How can a nanobody grip a surface where clustered acidic side chains lie beside an arginine and a hydrophobic loop? This site on the putative lipoprotein LprB of Mycobacterium bovis poses that problem: covering nonpolar groups is generally favorable, but separating charges from water is costly.

Target sequence: CSDSGDNKPGATIPSTPANAEGRHGPFFPQCGGVSDQTVTELTRVTGLVNTAKNSVGCQWLAGGGILGPHFSFSWYRGSPIGRERKTEELSRASVEDINIDGHSGFIAIGNEPSLGDSLCEVGIQFSDDFIEWSVSFSQKPFPPPCDIAKELTRQSIANSK

Starting nanobody: EVKLVESGGGLVQPGGSLRLSCAASGGTISGYLIGWYRQTPGKQRDLVADINSGGSTNYGDSVKGRFTISRDNTKNTVYLQMNSLKPEDTAVYYCARLRLKHPEGPFYTYDYWGQGTQVTVSS

This is the structural model for those sequences.
Amino acid sequence: CSDSGDNKPGATIPSTPANAEGRHGPFFPQCGGVSDQTVTELTRVTGLVNTAKNSVGCQWLAGGGILGPHFSFSWYRGSPIGRERKTEELSRASVEDINIDGHSGFIAIGNEPSLGDSLCEVGIQFSDDFIEWSVSFSQKPFPPPCDIAKELTRQSIANSK
Amino acid sequence: EVKLVESGGGLVQPGGSLRLSCAASGGTISGYLIGWYRQTPGKQRDLVADINSGGSTNYGDSVKGRFTISRDNTKNTVYLQMNSLKPEDTAVYYCARLRLKHPEGPFYTYDYWGQGTQVTVSS
């Protein structure tokens, strides 16, 4: 919680003073414009079910549970990417800068004791907004998670308006 | 850096009991969903139990009625009481702290994993 919870003063940098509307990036369609079929094809995980779908993101699970591989798209409107990056730096094996199609952000790798580098997350900033794709596998073999996260991100950027 | 350390695993005969502990340091369990998971090599992770910040619990079907999860926020620890153990409960048991990916969405991700503790149920 970053002091990730809402309860830590000074750990959160609010948007600019309340005298202005936030500067928003483009509009992202539901699920970042990425279809269930595309997620299945890229991840090669069969039996994925889109188990959460709303205006701020989507989640895909195998067999409907968090126990298996899981993938998500998140759209943070008016929220600082730096807070998410700081949370990632505390919990992931590595977090590095990345640029995708001219947009800056972070790429984070999660390492698990029996699986190795089985999780990758890409966060990309658009003015006062950011998006994040999270790709996590739970069983070997799996395709390279960061290649998938980057490709999903490229598709979401291409689908934005 | 948050660390989660599991303990209490071991070898036990069928029908026996074990109590696993998941102790956190470098960060709090208060306000977080904490889960116990288990893994047999070559298989996907199996939810054993989870407990949210308010104390509400969920259990995997194969352990319901035999296992009990609890939390003690003052000791920064989550427990798994395992009764009536069966050979199919043999696995490495991991605890994990979960966070919401987006505050407005119902998407969880794992924040931190423990290193695991082996439970072996055999005669």

Every structure and binding outcome here is computed, and none is measured. Numbering is sequential along each chain, not by an antibody scheme. All substitutions are in the binder.

## Variant 1

Problem: Would you expect Leu100→Pro + His102→Gly + Pro103→Ala + Tyr110→Gln to destabilise the complex?

Solution: No, predicted stability stays about the same, so the starting design is kept. In the binder's CDR3 loop, position 102 gives up packing against target Val56 and Tyr76, while Gln110 adds contacts with target Leu67, Leu119 and Ser136. Gains and losses may cancel.

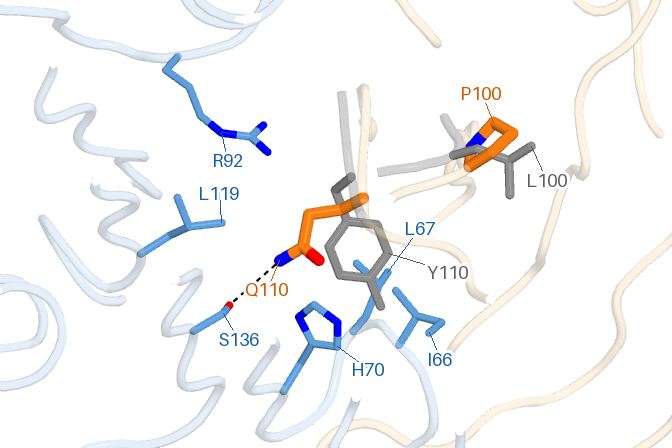
Tyr110→Gln and Leu100→Pro, with old side chains gray, new ones orange, and target residues including Leu67, Leu119 and Ser136 blue. Throughout, dashed lines are the polar contacts of just the one model drawn; a bond that most other predictions lack is treated as absent in the text.

## Variant 2

Problem: Would Lys101→Ile + His102→Gly + Glu104→Gly + Tyr110→Gln be a gain or a loss for binding?

Solution: A predicted gain, making this the best design so far. Gln110 keeps tyrosine's backbone hydrogen bond to target Arg92, adds bonds to His70 and Ser136, and rests against Leu119. Ile101 surrenders four salt bridges, and both new glycines lose touch with target Val56, though Gly102's backbone bonds to target Tyr76. No single substitution can take the credit.

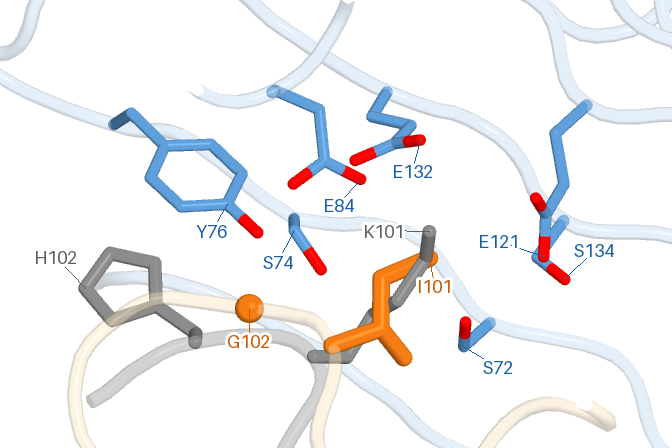
Lys101→Ile and His102→Gly with target Tyr76, Glu84, Glu121 and Glu132.

## Variant 3

Problem: How does Asn52→Thr + Pro103→Ala + Pro106→Gly + Thr109→Lys alter recognition of the target?

Solution: Predicted recognition worsens, and the variant is dropped. Lys109 replaces threonine's hydrogen bonds to target Arg92 and Glu121 with salt bridges to the acidic cluster of Glu84, Glu88, Glu121 and Glu132, though near Arg92's like charge. Ala103 loses most of proline's packing against target Val56, Trp75 and Tyr76, and the binder shifts. The responsible change is unclear.

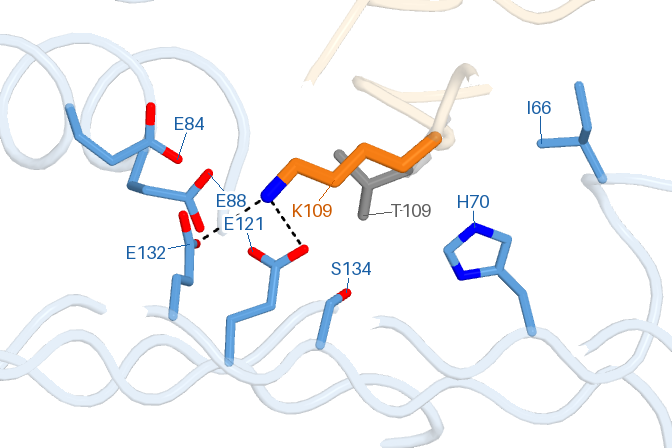
Thr109→Lys with target Glu84, Glu88, Glu121 and Glu132.

## Variant 4

Problem: Is Ile34→Met + Leu100→Pro + Thr109→His + Gln110→Leu likely to strengthen binding?

Solution: No, predicted binding is far weaker, so nothing is kept. His109 retains threonine's hydrogen-bond partners, and positions 34 and 100 make no lasting contact. Leu110 lies against target Leu67 and His70 but cannot form glutamine's side-chain hydrogen bonds. That loss may contribute, as may a shift in pose.

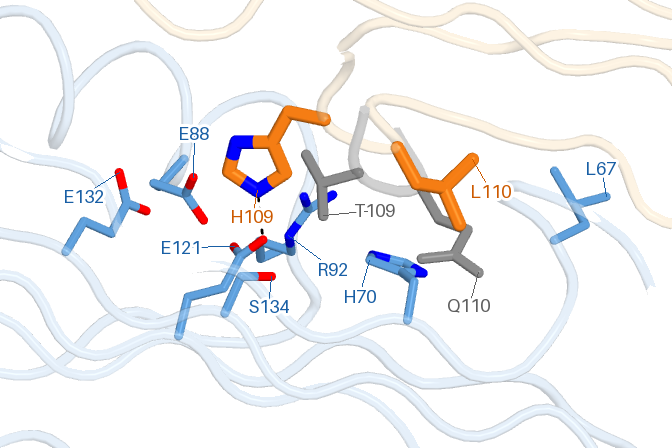
Thr109→His and Gln110→Leu with target Leu67, His70, Arg92 and Glu121.

## Variant 5

Problem: Is the Gln110→Ala variant predicted to be the better binder?

Solution: No, it is predicted to be far worse, and glutamine stays. Alanine keeps the backbone bond to target Arg92 but cannot reach His70, Ser136 or Leu119. This lone substitution shows that the side chain matters, probably because its length and polar tip suit this mixed surface.

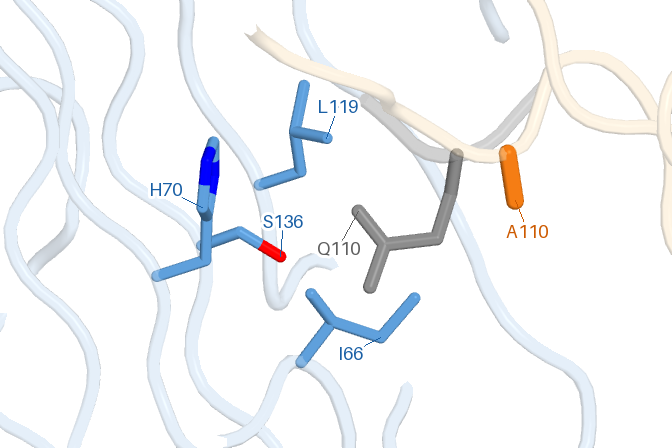
Gln110→Ala with target His70, Leu119 and Ser136.

## Variant 6

Problem: Would you expect Ile34→Met + Ser56→Val + Pro103→Ala + Thr109→Lys to destabilise the complex?

Solution: No, the modelled complex is stabilised, and all four carry forward. The binder shifts, Ala103 loses packing, and Lys109 again trades hydrogen bonds for salt bridges across the target's acidic cluster. Charge pairing plausibly helps, but variant 3 shares both substitutions. Met34 and Val56 make no persistent target contact, so the contacts leave the difference unexplained.

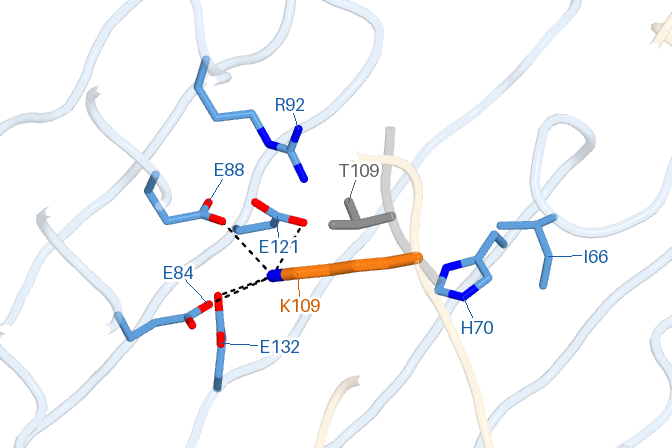
Thr109→Lys with target Glu84, Glu88, Arg92, Glu121 and Glu132.

## Variant 7

Problem: Would Gly31→His + Ile101→Gln + Gly102→Ile + Gln110→Phe be a gain or a loss for binding?

Solution: A large predicted loss, so the set is discarded. Gln101 gains hydrogen bonds to target Ser74 and Tyr76, but Ile102 loses glycine's backbone bond to that tyrosine. Phe110 swaps target Leu119 for Ile66, and the pose moves. Extra bulk may unseat the loop.

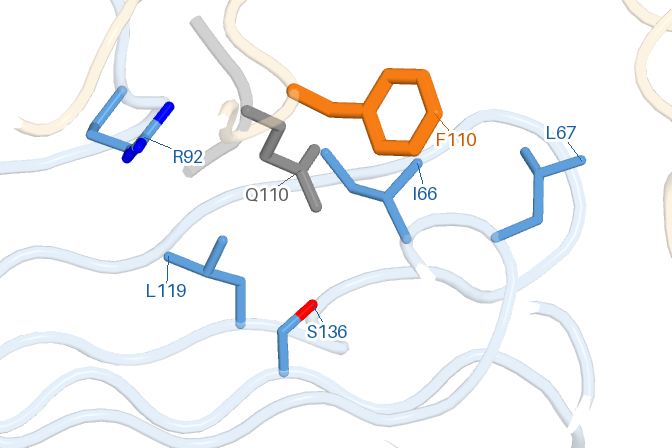
Gln110→Phe with target Ile66, Leu67 and Leu119.

## Variant 8

Problem: How does Arg99→Lys alter recognition of the target?

Solution: Recognition is predicted to worsen, so arginine stays. Lysine still pairs with target Glu84 and Glu88, but hydrogen-bonds to Thr87 where arginine packs against it. Binder framework contacts with target Gly65, Ser138 and Gln139 also disappear. Charge alone seems insufficient, and arginine's broad, flat tip may fit this helix better.

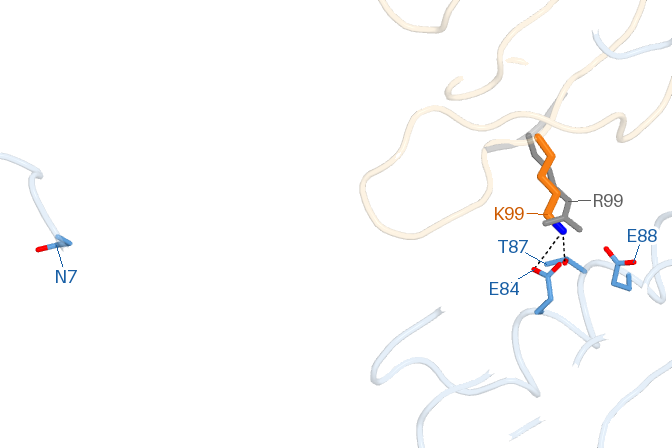
Arg99→Lys with target Glu84, Thr87 and Glu88.

## Variant 9

Problem: Is Thr28→Ser + Leu98→Asp + Arg99→Ala + Ala103→Asn likely to strengthen binding?

Solution: No, it is expected to weaken binding greatly and is rejected. No reliable pose emerges, leaving only the old contacts as clues. Leu98 touches target Ile66, and Arg99 pairs with target Glu84 and Glu88. Removing both while adding negative charge near an acidic surface is a plausible cause.

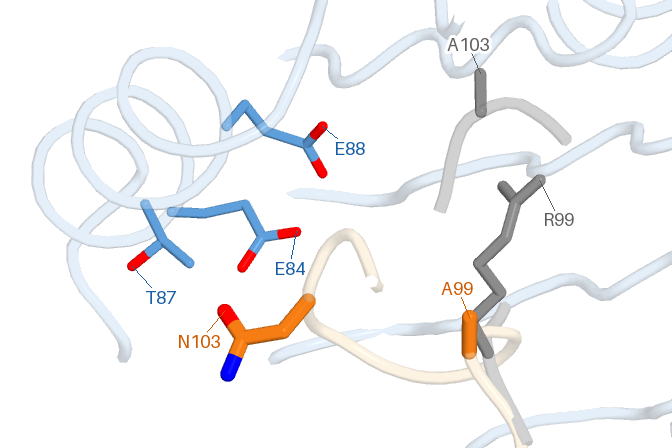
Ala103→Asn and Arg99→Ala with target Glu84, Thr87 and Glu88, the old binder overlaid on the new pose.

## Variant 10

Problem: Is the Tyr112→Met variant predicted to be the better binder?

Solution: No, it is predicted to be worse, and tyrosine remains. Tyr112 lies against target Leu90 and Ser91 and hydrogen-bonds to Leu90's backbone. Methionine keeps only the Ser91 contact, suggesting that this helix end suits a ring bearing a hydroxyl.

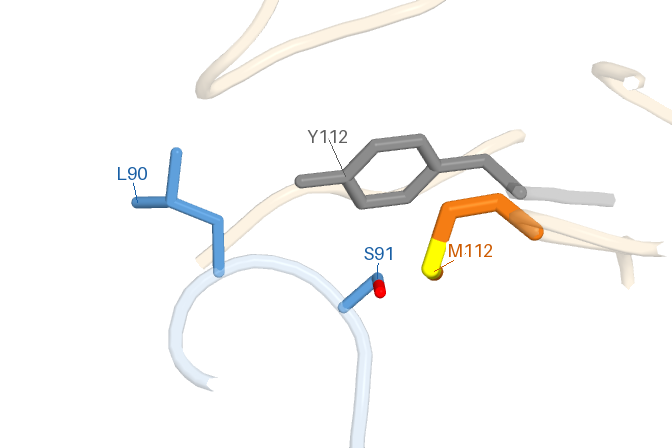
Tyr112→Met with target Leu90 and Ser91.

## Variant 11

Problem: Would you expect Tyr32→Trp + Arg97→Asp + Gly104→His + Phe107→Ala to destabilise the complex?

Solution: Yes, predicted stability falls sharply, and none is retained. The binder cannot be placed with confidence. Of the replaced residues, only Phe107 consistently touches the target, covering Ala52, Gly57, Cys58, Gln59 and Ser72. Losing that ring probably hurts, though the charge reversal at 97 could also disturb the loop.

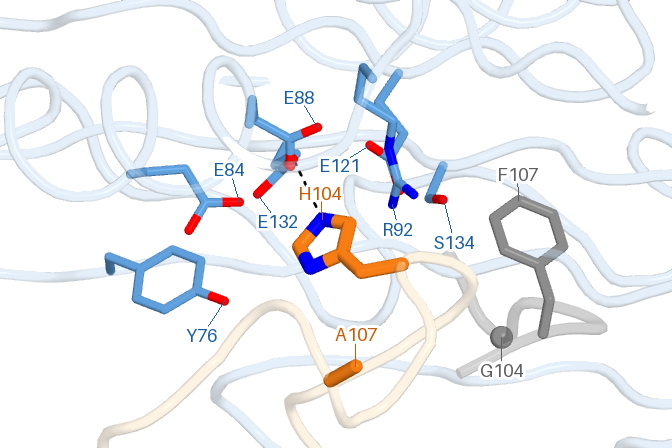
Gly104→His and Phe107→Ala with target Tyr76, Glu84 and Glu132, the old binder overlaid on the new pose.

## Variant 12

Problem: Would Pro106→Gly be a gain or a loss for binding?

Solution: A computed gain, giving a new best design so far. Neither residue holds a target contact, and binder Gln39 loses its bond to target Ser138, so contacts do not explain the result. Glycine's flexibility may let the loop settle with less strain, although the same substitution does not rescue variant 3.

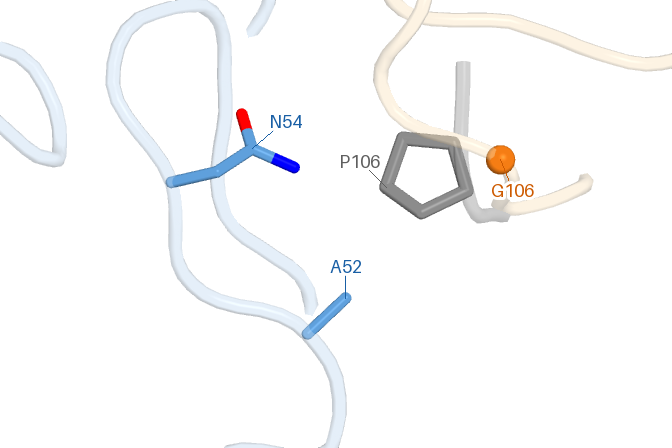
Pro106→Gly with target Ala52 and Asn54.

## Variant 13

Problem: How does Gly102→His + Ala103→Pro + Lys109→Thr + Gln110→Tyr alter recognition of the target?

Solution: Predicted recognition becomes far worse, so these returns to starting residues are dropped. With no dependable pose, the new contacts are unknown. Since position 101 is now isoleucine, removing Lys109 leaves neither position with a lysine for the target's acidic cluster. Losing Gln110 may compound that.

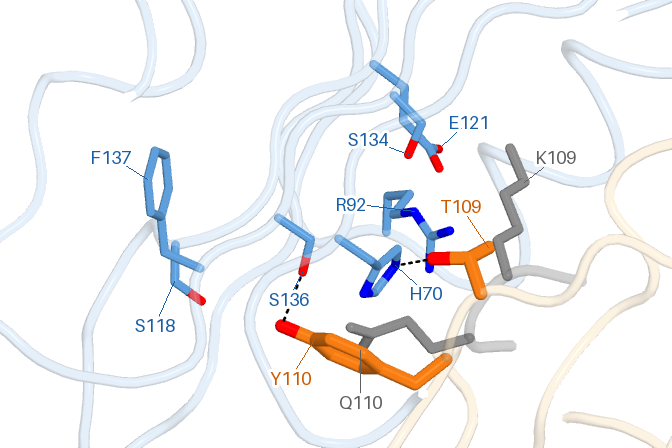
Lys109→Thr and Gln110→Tyr with target His70, Arg92, Glu121 and Ser136.

## Variant 14

Problem: Is Gly105→Leu likely to strengthen binding?

Solution: No, it is predicted to weaken it, and glycine stays. Leucine presses against target Asn54, which glycine only grazes, but binder Tyr37 loses its hydrogen bond to the backbone of target Ile66. The added packing may not repay the loop's lost freedom.

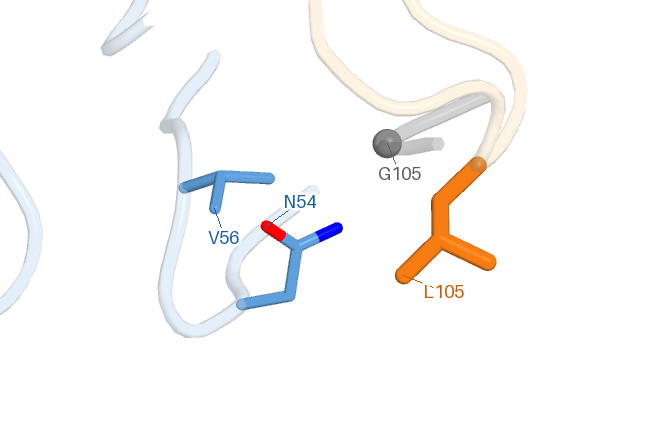
Gly105→Leu with target Asn54 and Val56.

## What this target wants

The best design overall is variant 12, predicted to bind far better than the start. It carries Ile34→Met + Ser56→Val + Lys101→Ile + His102→Gly + Pro103→Ala + Glu104→Gly + Pro106→Gly + Thr109→Lys + Tyr110→Gln.

Final sequence: EVKLVESGGGLVQPGGSLRLSCAASGGTISGYLMGWYRQTPGKQRDLVADINSGGVTNYGDSVKGRFTISRDNTKNTVYLQMNSLKPEDTAVYYCARLRLIGAGGGFYKQDYWGQGTQVTVSS

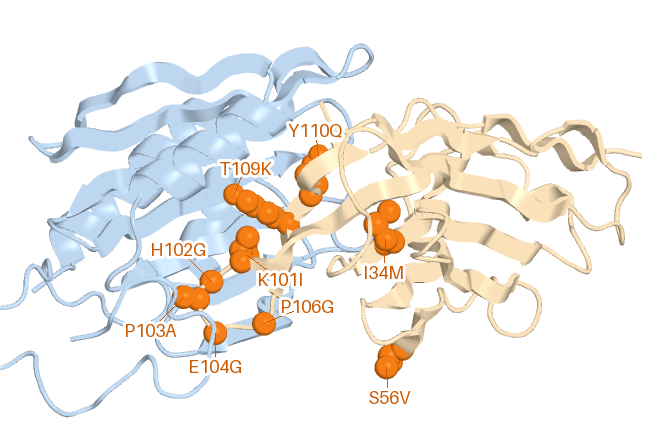
The whole final complex, with the target pale blue, the binder pale orange, and side chains that differ from the start as orange spheres.

The predictions favor an interface carried by CDR3. Single substitutions support arginine at 99 against target Glu84 and Glu88, glutamine at 110 beside target Leu67 and Leu119, tyrosine at 112 against target Leu90, and glycines at 105 and 106. Combined substitutions suggest, less firmly, lysine at 109 for the acidic cluster, an aromatic ring at 107, a hydrophobic side chain at 98 and glycine at 102. Binder framework residues Tyr37, Arg45 and Trp113 also contact target Leu67, but are untested.

The predictions argue against stripping positive charge from the loop, adding bulk at 105, or making position 110 small or nonpolar. Even lysine in place of Arg99 is disfavored, so shape appears to matter alongside charge.